# Side-chain replacements in a minibinder against a DsbA family oxidoreductase

Target, a DsbA family oxidoreductase from Ruoffia tabacinasalis: MEIGFFHNSVCSYCYIQSRRLQEILKKFPEATVKHRSFPLNLHSEDPKSSVNAQEREDVVAMWKRANRVDEEKRFNVEALESGAEFVKPTSYMAEKALKAASKVSDERTLWALSDAIQKAYFENLLDISDINVLESIIQSFDIDLEAWREAFQDASLDEEMNRDFDRAESFDIDYIPALVVNGESVIKGALRTQLVQEKLNNIRQS

Starting minibinder, 68 residues: MRSLTESLARLLEEAKDADEDELEARLATFFNNAALVDFDRVREAIADEDEEEAIEIVDEAEKRLEER

The predicted pose of the binder on its target:
Amino acid sequence: MEIGFFHNSVCSYCYIQSRRLQEILKKFPEATVKHRSFPLNLHSEDPKSSVNAQEREDVVAMWKRANRVDEEKRFNVEALESGAEFVKPTSYMAEKALKAASKVSDERTLWALSDAIQKAYFENLLDISDINVLESIIQSFDIDLEAWREAFQDASLDEEMNRDFDRAESFDIDYIPALVVNGESVIKGALRTQLVQEKLNNIRQS
Amino acid sequence: MRSLTESLARLLEEAKDADEDELEARLATFFNNAALVDFDRVREAIADEDEEEAIEIVDEAEKRLEER
Repeated sequence: MEIGFFHNSVCSYCYIQSRRLQEILKKFPEATVKHRSFPLNLHSEDPKSSVNAQEREDVVAMWKRANRVDEEKRFNVEALESGAEFVKPTSYMAEKALKAASKVSDERTLWALSDAIQKAYFENLLDISDINVLESIIQSFDIDLEAWREAFQDASLDEEMNRDFDRAESFDIDYIPALVVNGESVIKGALRTQLVQEKLNNIRQS
Repeated sequence: MRSLTESLARLLEEAKDADEDELEARLATFFNNAALVDFDRVREAIADEDEEEAIEIVDEAEKRLEER
């Protein structure tokens, strides 16, 4: 069973579903996961700056909704409400960092790095569009940092990201998280753990 | 990429036989991705079986985002 997991580092519901999928896959030891990027807030035309009052209120509302869905309630709403300085990151740098890591690490390490980048954003309010933040996170993993830096500078990563975007379009995926199982069965949305497990069981038995 | 109104219409068609919990999760996911604030209005329209109103609400929201 091959599972294409379409997600993005700035997607709050993807952070929720990543945890759920890892728990589910304990019952599917035969499954392999391919991490696919998705074009969610990749770039910004505006100079990077701390959020204004309206932007902060919008993020607070979104993270409160995410906390009602997340079993572990990991989104740091309290820090946002306290007025901590916060930059809402674009996703390009983090997505590219993960593509580079896929060249120089195994799948287990890649997934753990993906989760750590999202934890840095959602729990610690770090700017994951900042290369220095991303390198600091990578240094905590068993990843050859110089090999990663070399891979990160390779222009082919943009082509790989675009291929993932084309894959999402070919499956009519227009919101994430989403799963494509065996290149044909599509499961869209941050569905509850039991429902995803039932859908995967049905695909396994067909 | 597909417009937000086309995406909502596809979501509703794909989820037509889904239970209420699955439909809710898909809608919440869609609104989260689009950063739309009108989630409760759209949920209400869908609960009233007025899919045309739901699509109109999203179309208006998409136009506001494009105008900045």

The binder met the target mainly through its second helix, which lay against target Tyr13, Tyr175 and the stretch from Lys188 to Leu191. Its first helix faced target Asp172, Asp174 and Tyr175, and its third reached target Arg65. Every structure and outcome here came from computational prediction, with nothing measured at the bench.

Each variant carried two replacements in the binder and was compared with the baseline, the best design up to that point.

## Along the second helix

E22D with R26E came out far behind in the prediction. Binder Glu22 had rested on target Leu191 and Leu195 and formed a salt bridge with Lys199, while binder Arg26 had lain against target Lys188. The variant could not be placed reliably, so the effects of shortening one side chain and reversing the other's charge remained unclear.

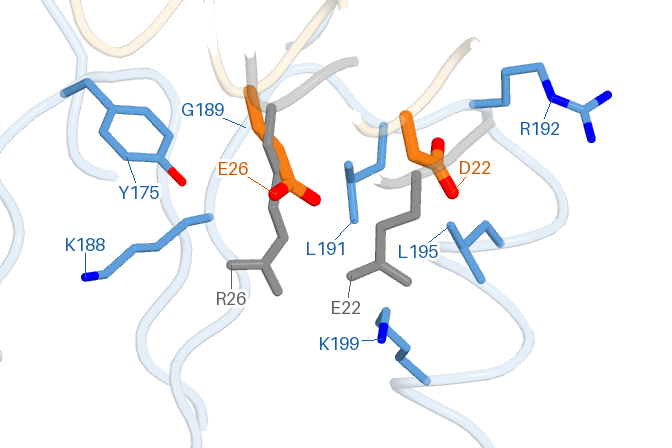
E22D and R26E overlaid on the earlier pose near target Lys188, Leu191 and Lys199, with old side chains gray, new ones orange and target residues blue. Each close-up shows one of several predicted models, with close polar atoms joined by dashes; some don't hold up in repeat predictions, and the text doesn't count them.

A28L with T29A was expected to be a stronger binder and became the baseline. Binder Ala28 had touched target Tyr13, and leucine reached Arg65 as well. Binder Ala29 stayed against target Tyr175 but gave up threonine's contact with Gly189 and its hydrogen bond to the Ala190 backbone. Binder Arg26, Asn33 and Val37 gained packing on target Tyr175, Leu40 and Asp58, respectively. The helix may have settled more closely, though neither replacement could be credited alone.

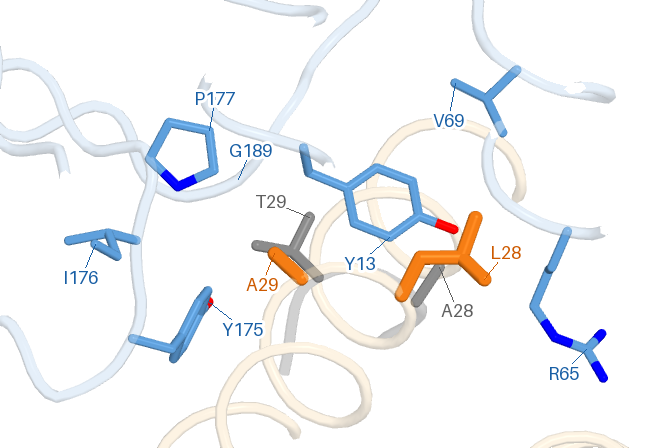
A28L and T29A beside target Tyr13, Arg65, Tyr175 and Gly189.

E22R with F39Y fell far behind in the prediction. Binder position 22 lost its leucine contacts and now put a positive charge near target Lys199, probably turning attraction into repulsion. Binder Tyr39 lay against target Arg65, as phenylalanine had.

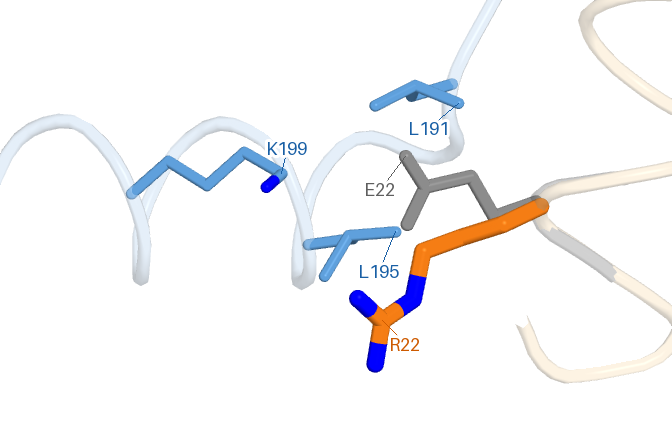
E22R near target Leu191, Leu195 and Lys199.

A29S with N32P was expected to be a much weaker binder. Binder Ser29 recovered threonine's contacts with target Gly189 and Ala190. Binder Pro32, however, lost asparagine's hydrogen bond to target Ser12 and its packing on Tyr13, and only grazed Met62. Proline cannot donate a backbone hydrogen bond and may have distorted the helix, consistent with binder Asn33 losing contact with target Leu40 and Tyr175.

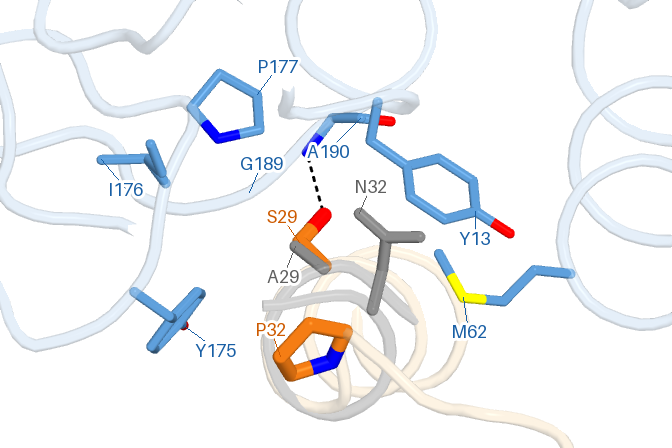
A29S and N32P near target Tyr13, Met62, Tyr175 and Ala190.

The prediction put L28I with F30Y far behind. Binder Leu28 had spanned target Tyr13 and Arg65, and binder Phe30 had packed against target Tyr175. No dependable pose emerged. Isoleucine branches close to the backbone and tyrosine adds a hydroxyl, so either could have spoiled a close fit.

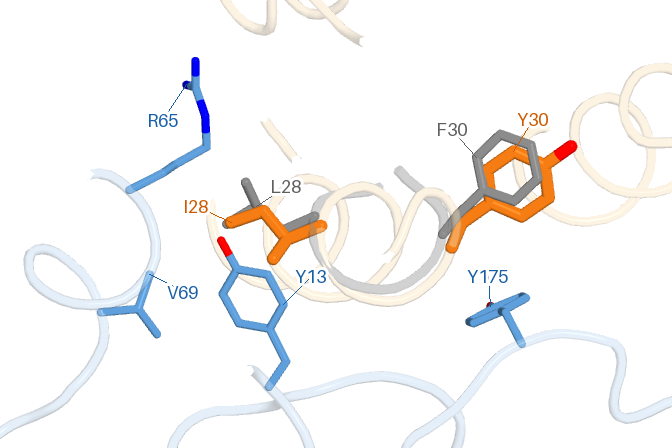
L28I and F30Y beside target Tyr13, Arg65 and Tyr175.

For N33R with A35F, the expectation was a much weaker binder. Binder Asn33 had nestled among target Leu40, Tyr175 and Ile176, hydrogen bonding to the backbone of the last. Binder Ala35 had only brushed target Met62 and Lys88. The added bulk may not have fitted, but the placement was too uncertain to tell.

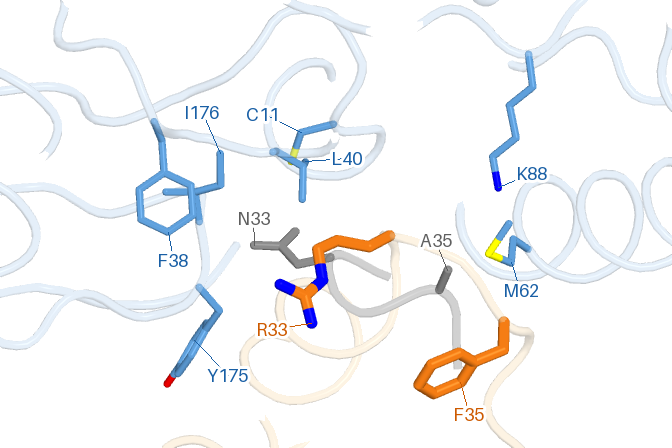
N33R and A35F overlaid on the earlier pose near target Leu40, Met62, Lys88 and Ile176.

L28F with V37A came out behind in the prediction. Binder Phe28 kept target Tyr13 but touched Val69 in place of Arg65, and binder Ala37 lost valine's contact with target Asp58. Either the ring's different fit or the lost loop contact could have been responsible.

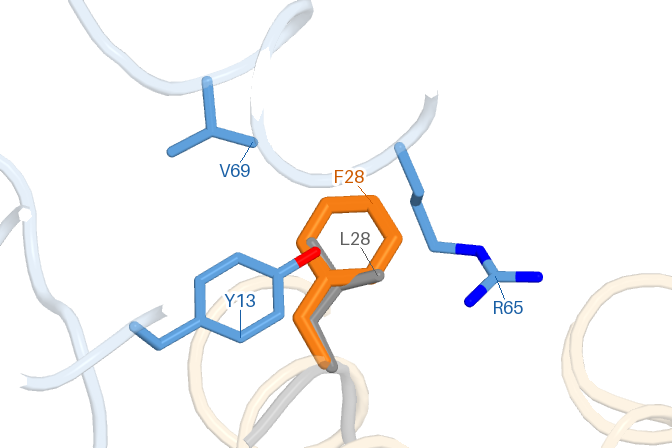
L28F among target Tyr13, Arg65 and Val69.

E22S with F30I was expected to be a far weaker binder. Serine lacked the reach and charge that binder Glu22 had offered target Lys199, and isoleucine removed the aromatic ring facing target Tyr175. With no reliable pose, the cost could not be divided between them.

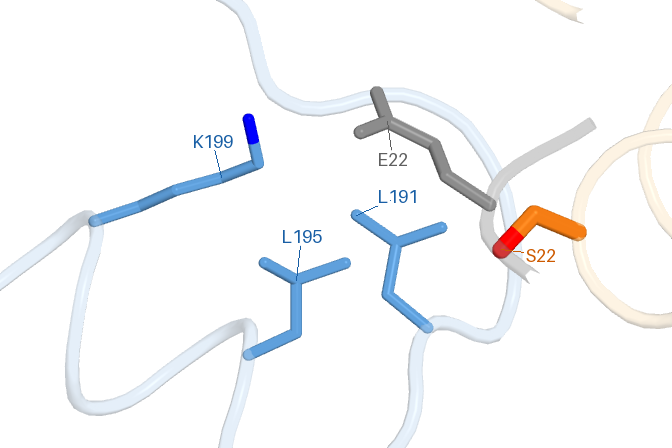
E22S overlaid on the earlier pose near target Leu191, Leu195 and Lys199.

## Around target Tyr13 and Arg65

L28A with D40E finished behind in the prediction. Back at alanine, binder position 28 touched only target Tyr13. Binder Asp40 had formed a salt bridge with target Arg65, which the longer glutamate scarcely reached. Both replacements thus loosened the hold on the same arginine, a plausible source of the decline.

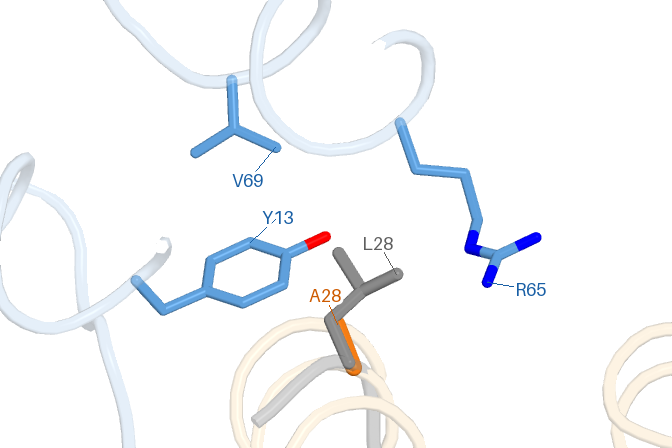
L28A beside target Tyr13, Arg65 and Val69.

L11M with N32S came out about level in the prediction, and the baseline stayed. Binder Met11 packed on target Tyr175 as leucine had. Binder Ser32 preserved both the hydrogen bond to target Ser12 and the contact with Tyr13, suggesting that a smaller side chain sufficed there.

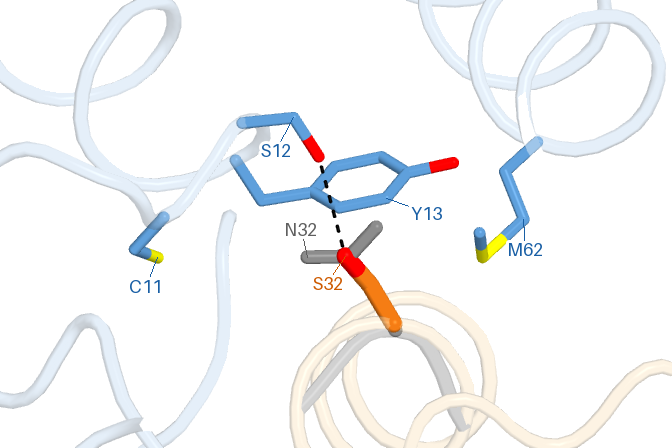
N32S near target Ser12 and Tyr13.

F31L with N32A came out ahead in the prediction and was carried forward as the baseline. Binder position 31 made no consistent target contact with either side chain. Binder Ala32 kept target Tyr13 but lost the hydrogen bond to Ser12, and binder Arg68 gained a salt bridge with target Asp58. Alanine's preference for helices or altered packing within the binder may have helped, but the two were not separated.

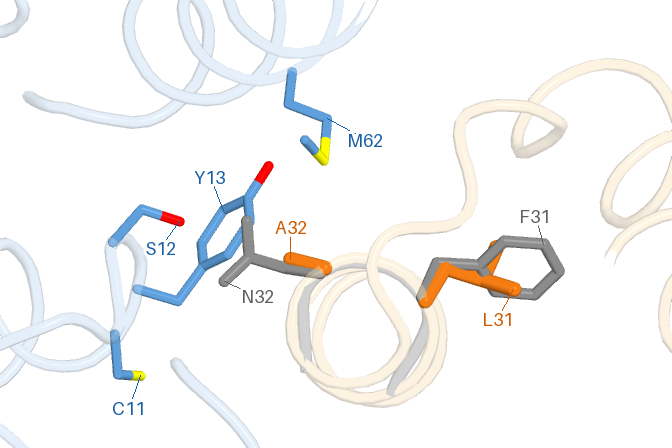
F31L and N32A, with target Ser12, Tyr13 and Met62.

## The loop after the second helix and the flanking contacts

A34V with L36E was expected to be a much weaker binder. Binder position 34 had no lasting target contact before or after. Binder Leu36 had grazed target Met62, whereas glutamate formed a salt bridge with Lys88. Binder Val37 and Arg68 both lost target Asp58, so the new charge pair may have come at the expense of the surrounding fit.

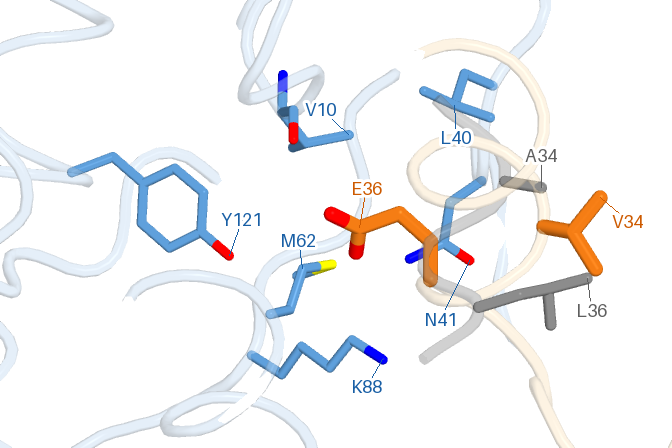
A34V and L36E near target Met62 and Lys88, with the old binder overlaid on the new pose.

S7R with L36E landed far behind in the prediction. Binder Arg7 leaned on target Asp174 without serine's hydrogen bond. Binder Glu36 again paired with target Lys88, while binder Leu28 and Val37 lost target Arg65 and Asp58, respectively, suggesting a disturbance beyond the replaced residues.

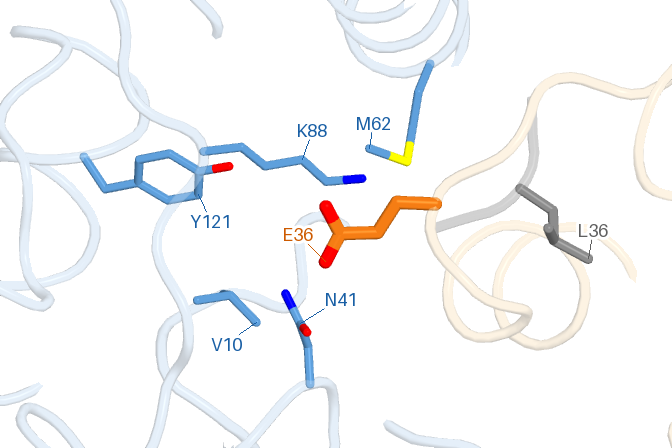
L36E near target Met62 and Lys88, with the old binder overlaid on the new pose.

L11M with F30L was expected to be a far weaker binder. Both original side chains had packed on target Tyr175, and the variant found no convincing pose. Since Met11 had been tolerated earlier, the loss of binder Phe30's ring was the likelier cause.

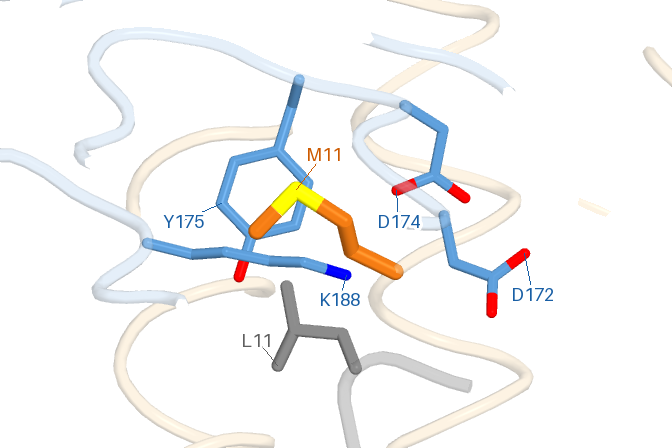
L11M overlaid on the earlier pose near target Asp172, Asp174, Tyr175 and Lys188.

In the prediction, N33E with A34V trailed far behind, and its placement was uncertain. Unlike binder Asn33, glutamate had no side-chain hydrogen bond donor and would have brought a charge among target Leu40, Tyr175 and Ile176. Valine, a poorer helix former than alanine, may also have contributed.

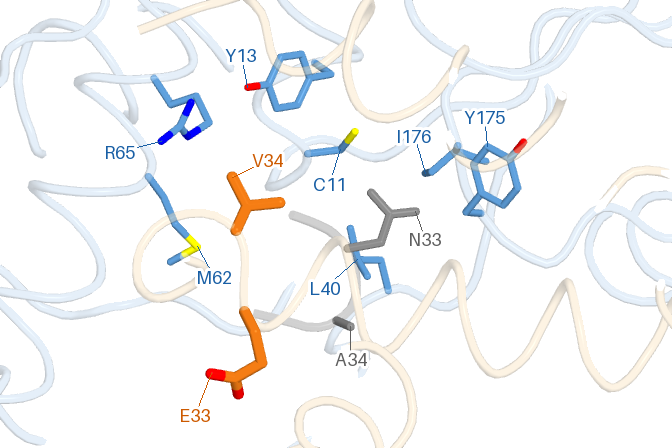
N33E and A34V overlaid on the earlier pose near target Leu40, Tyr175 and Ile176.

A25G with L36E was also expected to be a much weaker binder. Binder Gly25 traded alanine's packing on target Leu191 for a backbone hydrogen bond with Ala190. Binder Glu36 reached target Leu40 and Lys88, but binder Val37 lost target Asp58, and binder Phe39 and Asp40 lost target Arg65. The new contacts apparently did not make up for these.

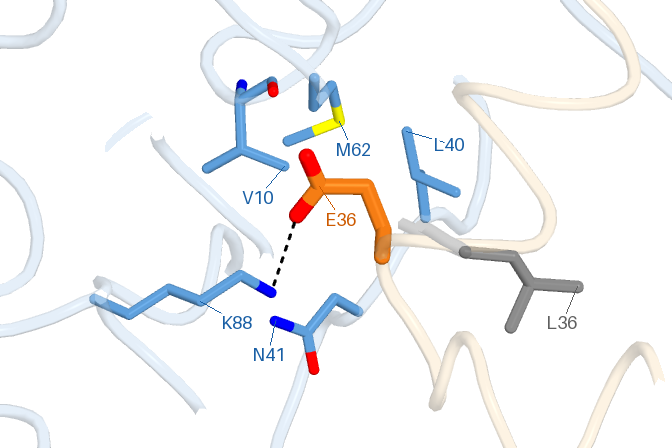
L36E near target Leu40, Met62 and Lys88, with the old binder overlaid on the new pose.

E22G with R68E came out far behind in the prediction and gave no trustworthy pose. Glycine removed the side chain that had met target Leu191, Leu195 and Lys199. Glutamate reversed the charge that had paired with target Asp58. Losing either salt bridge could have mattered.

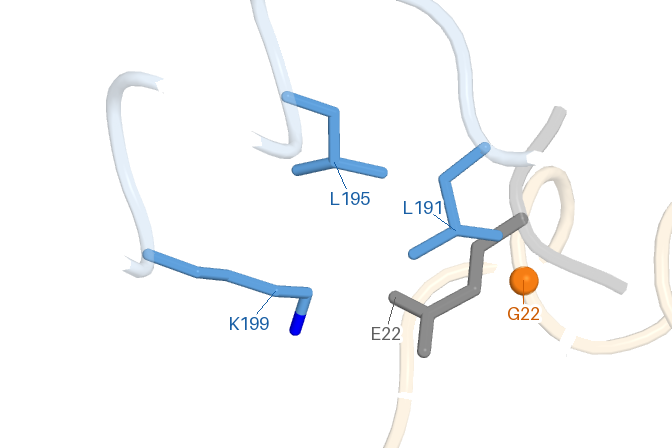
E22G overlaid on the earlier pose near target Leu191, Leu195 and Lys199.

L11M with L36E was expected to be a far weaker binder. Binder Met11 retained target Tyr175, and binder Glu36 contacted target Leu40, Met62 and Lys88. The binder shifted, however: its Arg10 lost packing on target Asp172, and its Arg26 on target Tyr175 and Lys188. Given the earlier tolerance of Met11, Glu36 was the likelier cause.

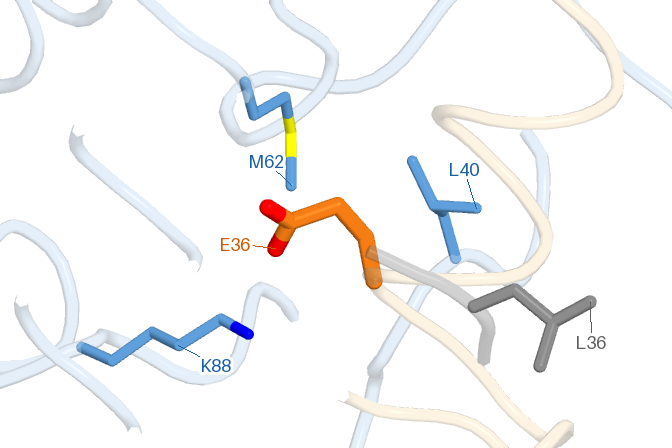
L36E among target Leu40, Met62 and Lys88, with the old binder overlaid on the new pose.

## The interface as a whole

The best design carried A28L, T29A, F31L and N32A. It came out far ahead of the starting design in the prediction, with a confidently modelled interface.

Its sequence: MRSLTESLARLLEEAKDADEDELEARLLAFLANAALVDFDRVREAIADEDEEEAIEIVDEAEKRLEER

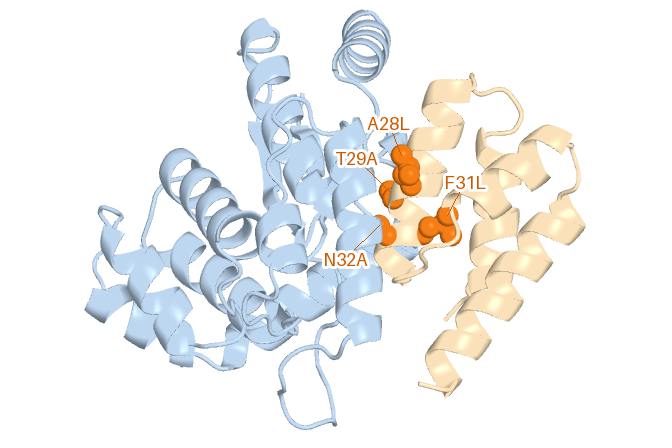
The final complex, with the target pale blue, the binder pale orange and side chains that differ from the start shown as orange spheres.

The predictions favored a second helix with compact, mostly nonpolar side chains at its center: binder Leu28 across target Tyr13 and Arg65, with alanines at 29 and 32 against target Tyr175 and Tyr13. Binder Phe30 supplied a ring against target Tyr175, and binder Asn33 a neutral amide at the target Ile176 backbone. Around these, they favored matched charges, with binder Glu22 at target Lys199, binder Asp40 at target Arg65 and binder Arg68 at target Asp58. Binder Arg10 and Glu14, never varied, paired with target Asp172 and Lys188.

The predictions argued against replacing binder Glu22, Phe30 or Asn33, against proline at 32, and against glutamate at 36 despite its salt bridge. Because replacements came in pairs, these preferences were inferences, best supported where the same pattern recurred with different partners.